The target is a transcriptional regulator of the BlaI/MecI/CopY family from Iamiaceae, possibly a single domain of the full protein.

Target sequence: MAERRPTGTLERAVLECVWAAPDGATPGDVRAALGEDLAYTTVMTILRRLWQKDLLTREKRGRAHLYRAKVSEAEFAASGMHRALSTATDGPAALSRFVGGLSEEDERALRQILEELDG

Its site is mostly helical, with some loop and strand. The starting binder is a 119-residue nanobody, numbered sequentially along the chain rather than by an antibody scheme.

Starting binder: QVKLEESGGGLVQAGRSLRLSCAASEHIDGYDTVGWFRQAPGKERESVAVIFIFIPRISYADSVKGRFTISRDNAKKTLYLQMNSLKPEDTAVYYCAALGVDDIFSDSWGQGTQVTVSS

Structure prediction before any mutation:
């Protein structure tokens, strides 16, 4: 039997489809990208939720809306990192563990980013 | 799950101002966005003003830009909407909401407060 995706997981997949569409995406475009076993109305509902959350803009195009990302994938990823630090009981310890897990290449990149912010 | 309570709605003459308040039962750091939404009779609920909690970005509907101002008092766990130069078109039920994309936190909506603007 086909299983329905959890709303939060599908909501993220829809958002990723819109990020991949710099010229915007209709519900039909998203449905085509994710698999047409999804109901069109389900995709419309999720796009409307993302728009209500101000993650997307929309404009009317005939009978449907064209949705565009208002918050970039990088901005959204950074917001998730800030939230994780903000909700950690010991934010500095969490950050230390994160940095300690970086590859040498990623650690070097982080050092350069921090130096540029100081400059 | 946070509980949200709106207040400050009422009947007001066009050109006048109202200030809406939304009290949260606890801090909203676990959500992605918080904001004000409205629904006029026979219309879809739309965003009015939205704050991204971890991105320095505030968004307003085009119809309210320059007239409405959203603000947040973290110490009081309260969100405000200052509505100036009110028009009959602003008549709607106004909702406060704290919204997330992932399954970690459920969306939370207030009960709504009626704003009626007479000509």
């Amino acid at each position: 039997m086909a299983e329905r995706r959890p709303t939060g997981t599908l909501e993220r997949a829809v958002l990723e489809c819109v990020w991949a569409a710099p010229d915007g995406a209709t519900p039909g475009d998203v449905r085509a990208a994710l698999g047409e076993d999804l109901a069109y109305t389900t995709v419309m509902t999720i796009l409307r939720r993302l728009w209500q959350k101000d993650l997307l803009t929309r404009e009317k195009r005939g009978r449907a809306h064209l949705y565009r990302a208002k918050v970039s994938e990088a901005e959204f990823a950074a917001s998730g990192m800030h939230r994780a630090l903000s909700t950690a009981t010991d934010g500095p310890a969490a950050l230390s563990r994160f940095v300690g897990g970086l590859s040498e290449e990623d650690e070097r990149a982080l050092r350069q980013i921090l130096e540029e912010l100081d400059g | 799950q946070v509980k949200l309570e709106e207040s400050g709605g009422g009947l007001v003459q066009a050109g006048r101002s109202l200030r809406l308040s939304c009290a949260a039962s606890e801090h909203i750091d676990g959500y992605d966005t918080v904001g004000w939404f409205r629904q006029a009779p026979g219309k879809e609920r739309e965003s009015v003003a939205v704050i991204f909690i971890f991105i320095p970005r505030i968004s307003y509907a085009d119809s309210v830009k320059g007239r409405f101002t959203i603000s947040r008092d973290n110490a009081k766990k309260t969100l405000y909407l200052q509505m100036n130069s009110l028009k009959p078109e602003d008549t709607a039920v106004y909702y406060c909401a704290a919204l997330g994309v992932d399954d970690i936190f459920s969306d939370s909506w207030g009960q709504g407060t009626q704003v009626t603007v007479s000509s």

The nanobody's CDR1 and CDR2 meet the target helix running from E75 to T87. CDR2 also lies across target D54, L55, K70 and V71, while CDR3 reaches target K53, E11 and F76.

All structures and binding changes here come from a computer model judging predicted interfaces, and none is measured. Each candidate makes replacements in the template, the best design so far, and is compared with it.

## Candidate 1

Q: What do G30V and D32W, both in CDR1, do to target engagement?

A: Engagement is predicted to weaken, and the model finds no reliable pose. Binder G30 only grazes target R83, but D32 forms a salt bridge with it and rests against target F76. Tryptophan removes that charge and adds bulk, a plausible cost, though valine may contribute. The template stands.

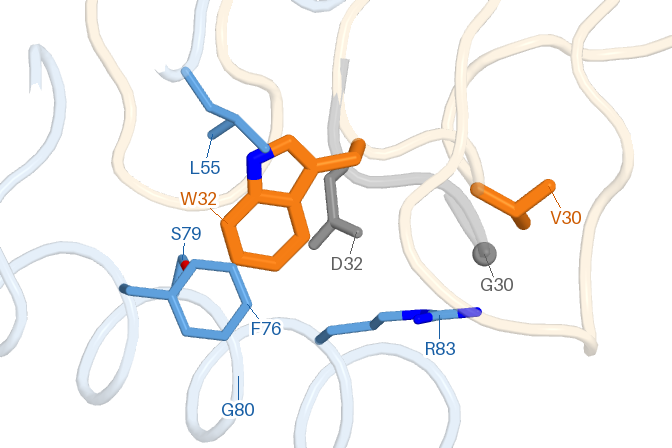
D32W and G30V near target F76 and R83, with old side chains gray, new ones orange and target residues blue. The close-ups each come from a single predicted structure, whose polar contacts are dashed; the description keeps to bonds found in a majority of the models.

## Candidate 2

Q: Is S59I with D107N a gain-of-affinity pair?

A: No, predicted affinity is about unchanged. In CDR2, binder I59 trades serine's hydrogen bonds to target D54 and K70 for packing on K70. In CDR3, N107 gives up the salt bridge to target K53. The pose shifts, and new contacts, including a hydrogen bond from binder S47 to target K70, may compensate. Neither replacement is kept.

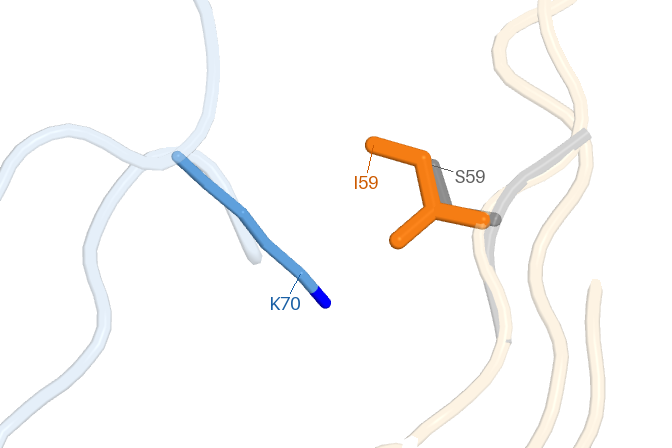
S59I beside target K70, with the old binder laid onto the new pose.

## Candidate 3

Q: Would G100V in CDR3 strengthen the binder's grip?

A: No, modelled binding stays roughly where it was. Binder residue 100 hydrogen-bonds to target K53 through its backbone, which valine does just as glycine does. The template keeps glycine.

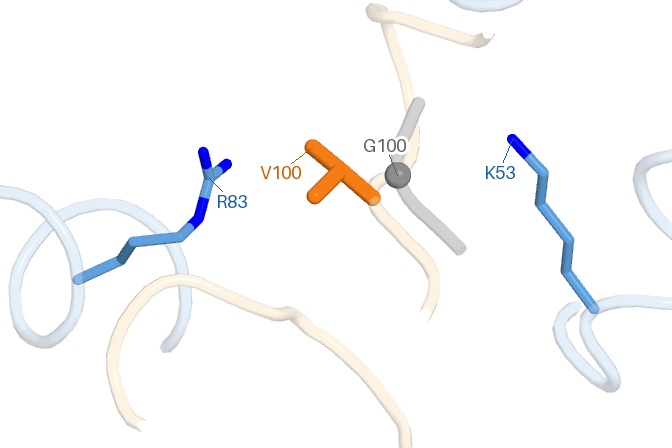
G100V with target K53 and R83.

## Candidate 4

Q: Do T33E, L99D, D102E and D103G weaken or strengthen binding?

A: They greatly weaken predicted binding, leaving no dependable pose. In the template, binder L99 packs on target K53 and D103 hydrogen-bonds to the backbone of target G8, while T33 and D102 make only glancing contact. Losing leucine's hydrophobic surface or loosening CDR3 with glycine could matter, but the effects cannot be separated. All are dropped.

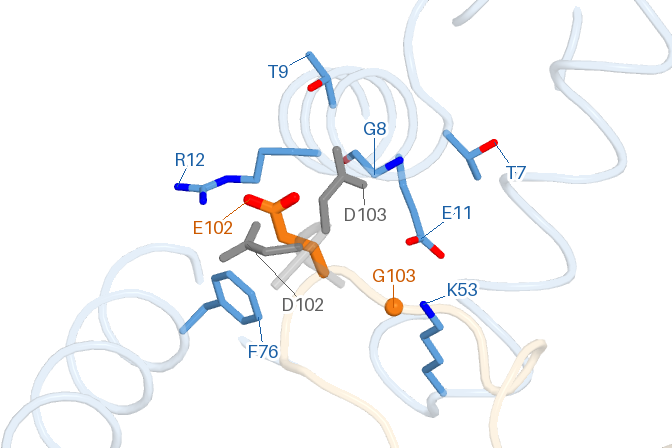
D103G and D102E near target G8, R12 and F76, with the variant laid onto the earlier pose.

## Candidate 5

Q: If G30R and D102E went into the binder, would the complex be more or less stable?

A: More stable, the model predicts. Binder R30, like glycine, merely brushes target R83. At CDR3 position 102, aspartate barely reaches target R12, whereas the longer glutamate forms a salt bridge with it and packs on target F76. That extra reach is the likelier explanation, though it is not tested alone. Both replacements enter the template.

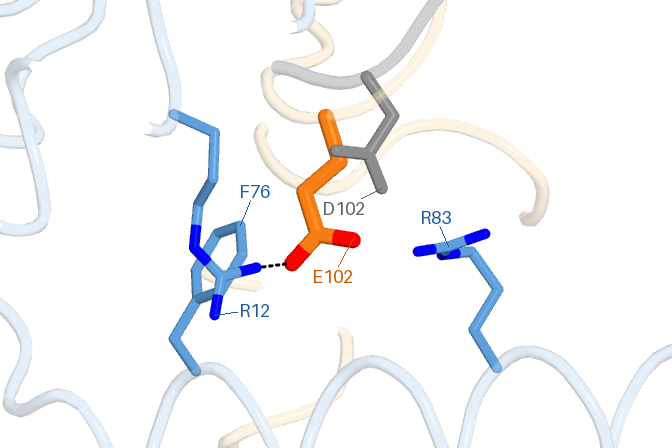
D102E with target R12, F76 and R83.

## Candidate 6

Q: How should Y31F, T33D, F54S and D103N affect engagement?

A: Expect much weaker engagement, with no convincing pose. Binder positions 31, 33 and 103 have little target contact in the template. F54 in CDR2, however, lies along target S79, H82, R83 and S86, and serine is too small to cover that helical surface. This makes F54S the leading suspect. The template is unchanged.

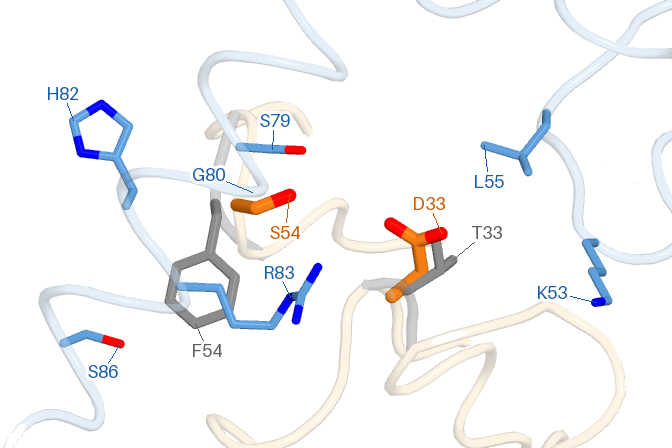
F54S and T33D near target K53, S79, H82 and R83, with the variant laid onto the earlier pose.

## Candidate 7

Q: Is V101W a gain-of-affinity replacement?

A: Yes, predicted affinity improves. In CDR3, valine packs on target L55 and F76. Tryptophan keeps both and extends to target V71 and S79, so its broad ring appears to fill this largely hydrophobic patch better. The gain comes even though binder E102 loses its salt bridge to target R12. W101 joins the template.

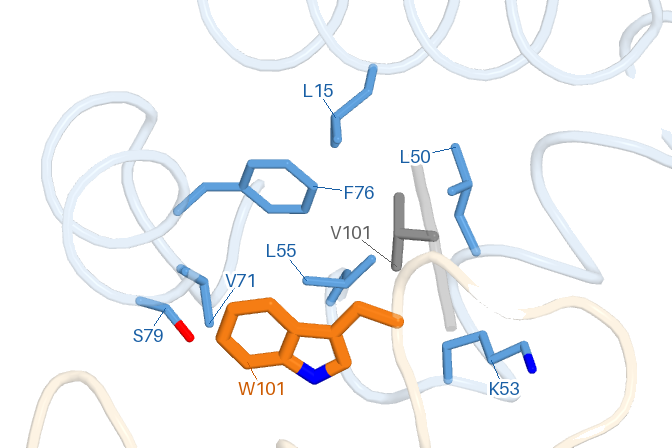
V101W among target L55, V71, F76 and S79.

## Candidate 8

Q: Would F54P, R57K, L99W and D103Y tighten the grip?

A: No, the modelled grip is far weaker, and the pose moves. Binder P54 retains target S79 but loses H82 and R83, and K57 lacks arginine's salt bridge to target E75. W99 still packs on target K53, while Y103 finds no lasting partner. The CDR2 losses offer the readiest explanation. Nothing carries forward.

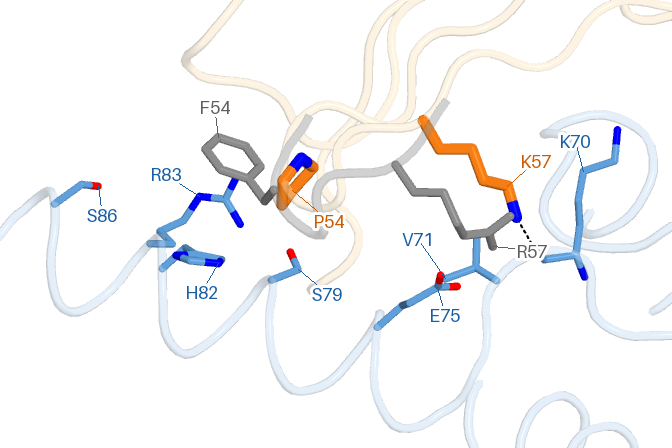
F54P and R57K with target K70, E75, S79, H82 and R83.

## Candidate 9

Q: Do Y31L and G100Y weaken or strengthen binding?

A: They weaken it in the prediction. Binder position 31 loses only a faint contact with target R83, and Y100 preserves the backbone hydrogen bond to target K53. These contacts do not explain the decline, and the template stays.

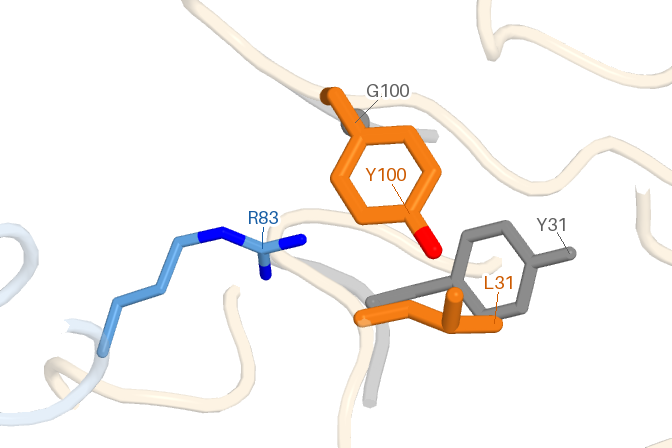
G100Y and Y31L with target R83.

## Candidate 10

Q: With F52D, F54V, I55F and W101D, would the complex be more or less stable?

A: Far less stable by prediction, with no trustworthy pose. All four binder positions pack against the target, and F52, I55 and W101 converge on target V71. Putting aspartates there probably strands charge against nonpolar surface, while V54 offers the target helix less cover. The set is discarded.

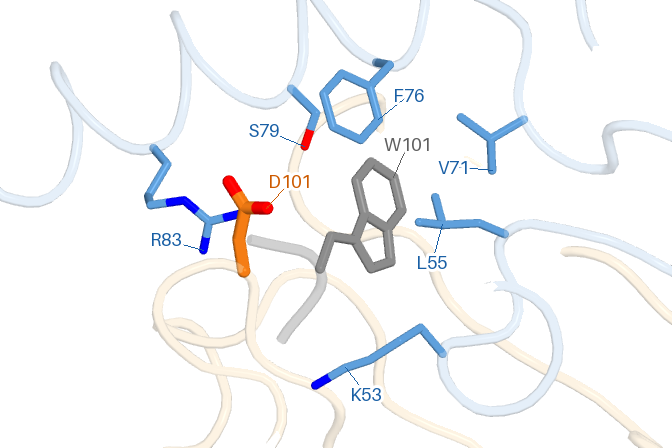
W101D near target L55, V71 and F76, with the variant laid onto the earlier pose.

## Candidate 11

Q: What follows for engagement from R30K, F54I, G100D and I104A?

A: Much weaker engagement is predicted. Binder K30 and D100 keep their backbone hydrogen bonds, and A104 just skims target R49 and K53. I54 loses target R83, and binder D107 loses its salt bridge to target K53. Either loss might contribute, as might the new charge at 100. The template holds.

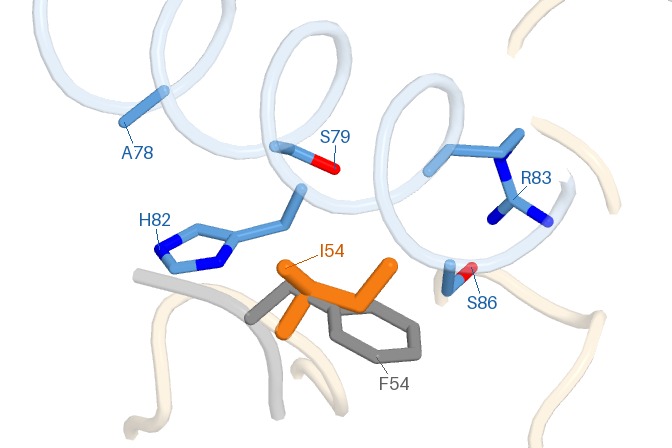
F54I beside target S79, H82 and R83.

## Candidate 12

Q: Is F52M in CDR2 a gain-of-affinity replacement?

A: No, computed affinity is about the same. Phenylalanine packs on target K70 and V71, whereas methionine hardly meets them, and binder I55 also slips off V71. The ring at 52 therefore seems to contribute little, though the template keeps it.

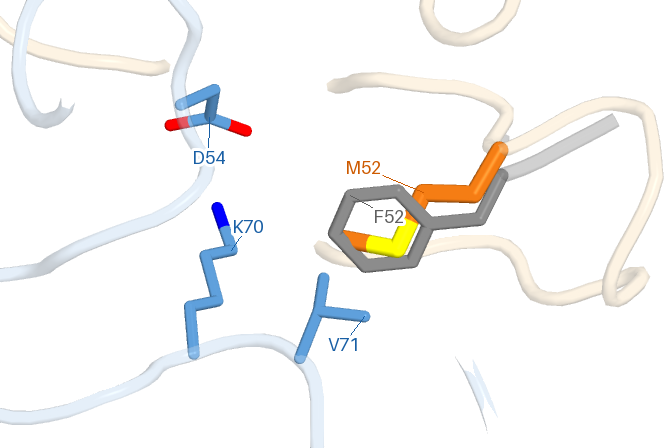
F52M with target D54, K70 and V71.

## Candidate 13

Q: Would F54L and D107R strengthen the grip?

A: No, the predicted grip weakens sharply. Binder L54 touches the same target residues as phenylalanine. R107 exchanges the salt bridge with target K53 for a hydrogen bond to target Q52. Since neutral asparagine was tolerated in candidate 2, a positive charge near K53 may hurt more than the missing bridge, though losing the ring at 54 could also count. Both are left behind.

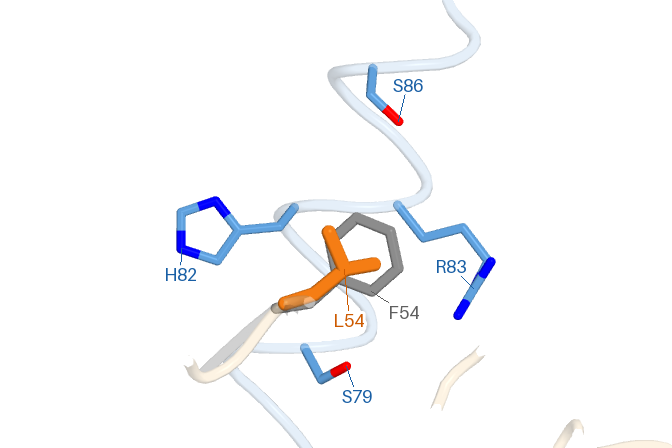
F54L against target S79, H82, R83 and S86.

## Candidate 14

Q: Do R30G, F52K, F54Y and D103P weaken or strengthen binding?

A: They strengthen modelled binding. Binder K52 packs on target V71 and forms a salt bridge with target D54, despite the like charge of target K70 nearby. Y54 keeps an aromatic ring on target S79, H82 and R83 and also reaches S86. G30 gives up a backbone hydrogen bond to target R83, and P103 has no steady contact.

Binder T33 also gains a hydrogen bond to the backbone of target K53. The CDR2 changes look helpful, but none is isolated. All four enter the template, restoring the original glycine at 30.

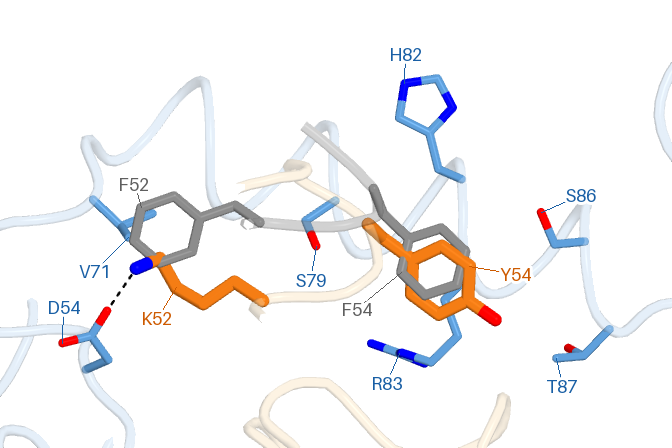
F54Y and F52K with target D54, V71, S79, H82, R83 and S86.

## Candidate 15

Q: If D29F, I55L, W101L and F105L went in, would the complex be more or less stable?

A: Much less stable, according to the model. Binder L101 no longer reaches target V71 or S79, mirroring candidate 7. L105 loses phenylalanine's packing on target E11 and R49, and F29 sits only loosely by target T87. Binder L55 adds contact with target V71 and S79, apparently too little to compensate. The template remains.

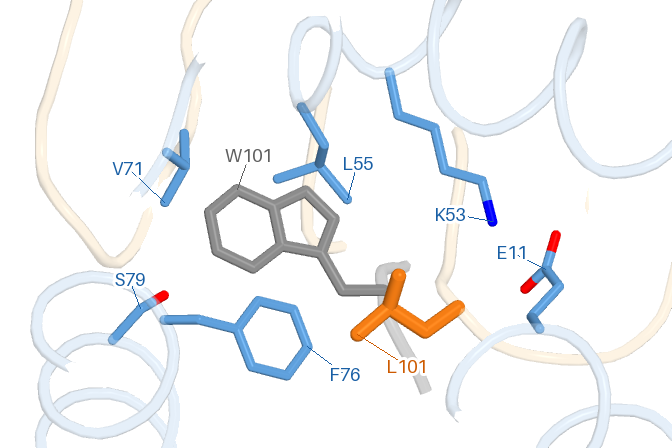
W101L with target K53, L55, V71, F76 and S79.

## Candidate 16

Q: What do I104S and F105N in CDR3 mean for engagement?

A: Predicted engagement falls steeply. In this template, binder I104 packs on target E11, L50 and K53 and hydrogen-bonds to K53 through its backbone, while F105 covers target E11 and R49. The smaller polar residues lose nearly all of this, suggesting that hydrophobic bulk matters here. Binder K52 also loses its salt bridge. Neither replacement is adopted.

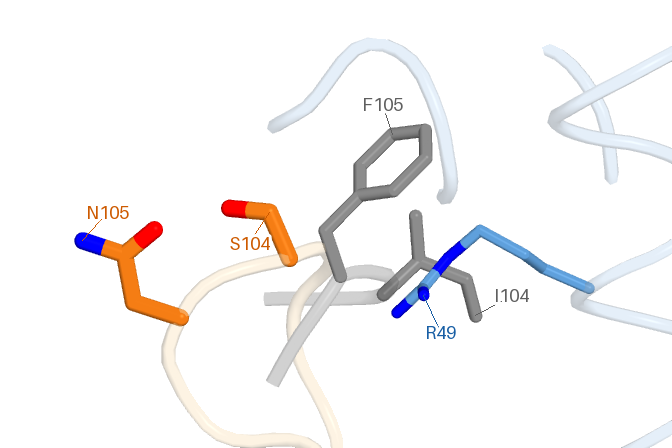
I104S and F105N near target R49, with the old binder laid onto the new pose.

## Candidate 17

Q: Are I55L, R57K, I104S and F105L a gain-of-affinity combination?

A: No, they reduce computed affinity. Binder L55 again adds target V71 and S79, but K57 loses the salt bridge to target E75, as in candidate 8. S104 lets go of the target, and L105 only grazes target R49. These losses plausibly outweigh the added packing, and the template is retained.

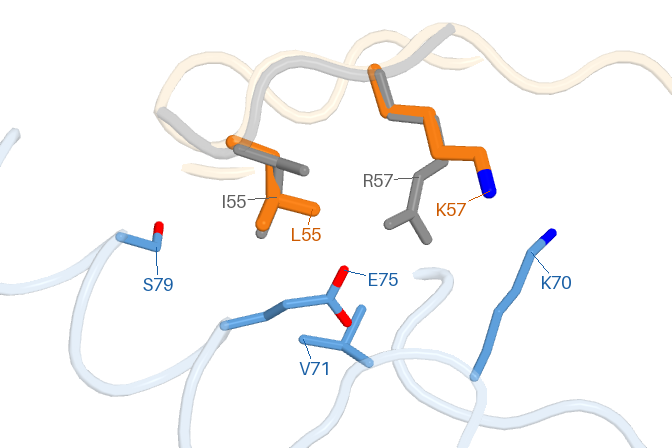
I55L and R57K with target K70, V71, E75 and S79.

## Candidate 18

Q: Would I55L and I104S alone strengthen the grip?

A: No, the predicted grip weakens. Binder L55 gains target V71, but S104 again has no stable contact, and K52 loses its salt bridge to target D54. Every candidate carrying I104S declines, which points toward the lost isoleucine, although serine is never tested alone. Both are set aside.

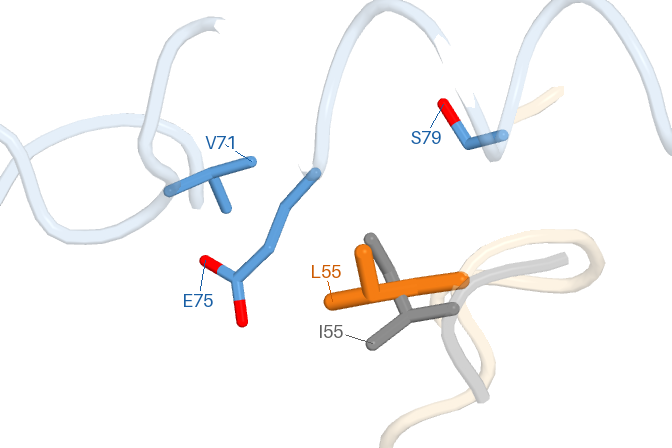
I55L with target V71, E75 and S79.

## What this target wants

The best design is candidate 14, which differs from the start by F52K, F54Y, V101W, D102E and D103P. Its predicted binding is far better than the starting binder's, and its interface is modelled with confidence.

Final binder: QVKLEESGGGLVQAGRSLRLSCAASEHIDGYDTVGWFRQAPGKERESVAVIKIYIPRISYADSVKGRFTISRDNAKKTLYLQMNSLKPEDTAVYYCAALGWEPIFSDSWGQGTQVTVSS

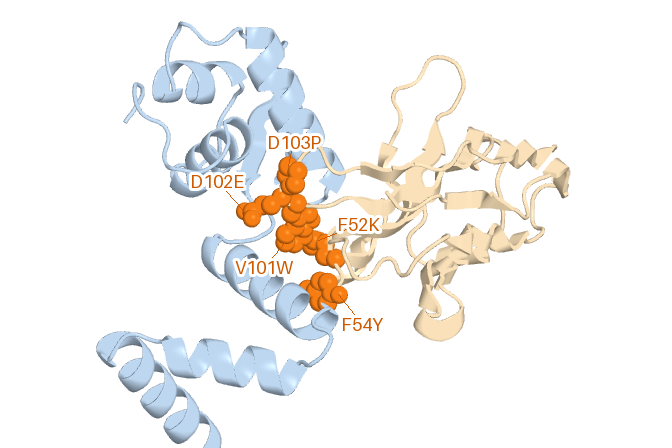
The final complex, with the target pale blue, the binder pale orange and side chains that differ from the start as orange spheres.

The predictions favor large hydrophobic side chains at the center. The clearest evidence is for tryptophan at binder 101, against target L55, V71 and F76, the only gain from a single replacement. Combined replacements also support an aromatic ring at 54 along the target helix from S79 to S86, and I104 and F105 beside target E11, R49 and L50.

Around that core, the favored design matches charges. Binder D32 pairs with target R83, E102 with R12, D107 with R49 and K53, and framework E44 with R48 and R58. Binder K52 and R57 meet the acidic target residues D54 and E75. Binder position 100 contributes through its backbone and accepts glycine or valine.

The predictions argue against shrinking the side chains at 54, 101, 104 or 105, placing aspartate in the hydrophobic patch, removing the acid at 32, exchanging R57 for lysine, or putting a positive charge at 107. These cautions rest mostly on replacements made together, so each is an inference.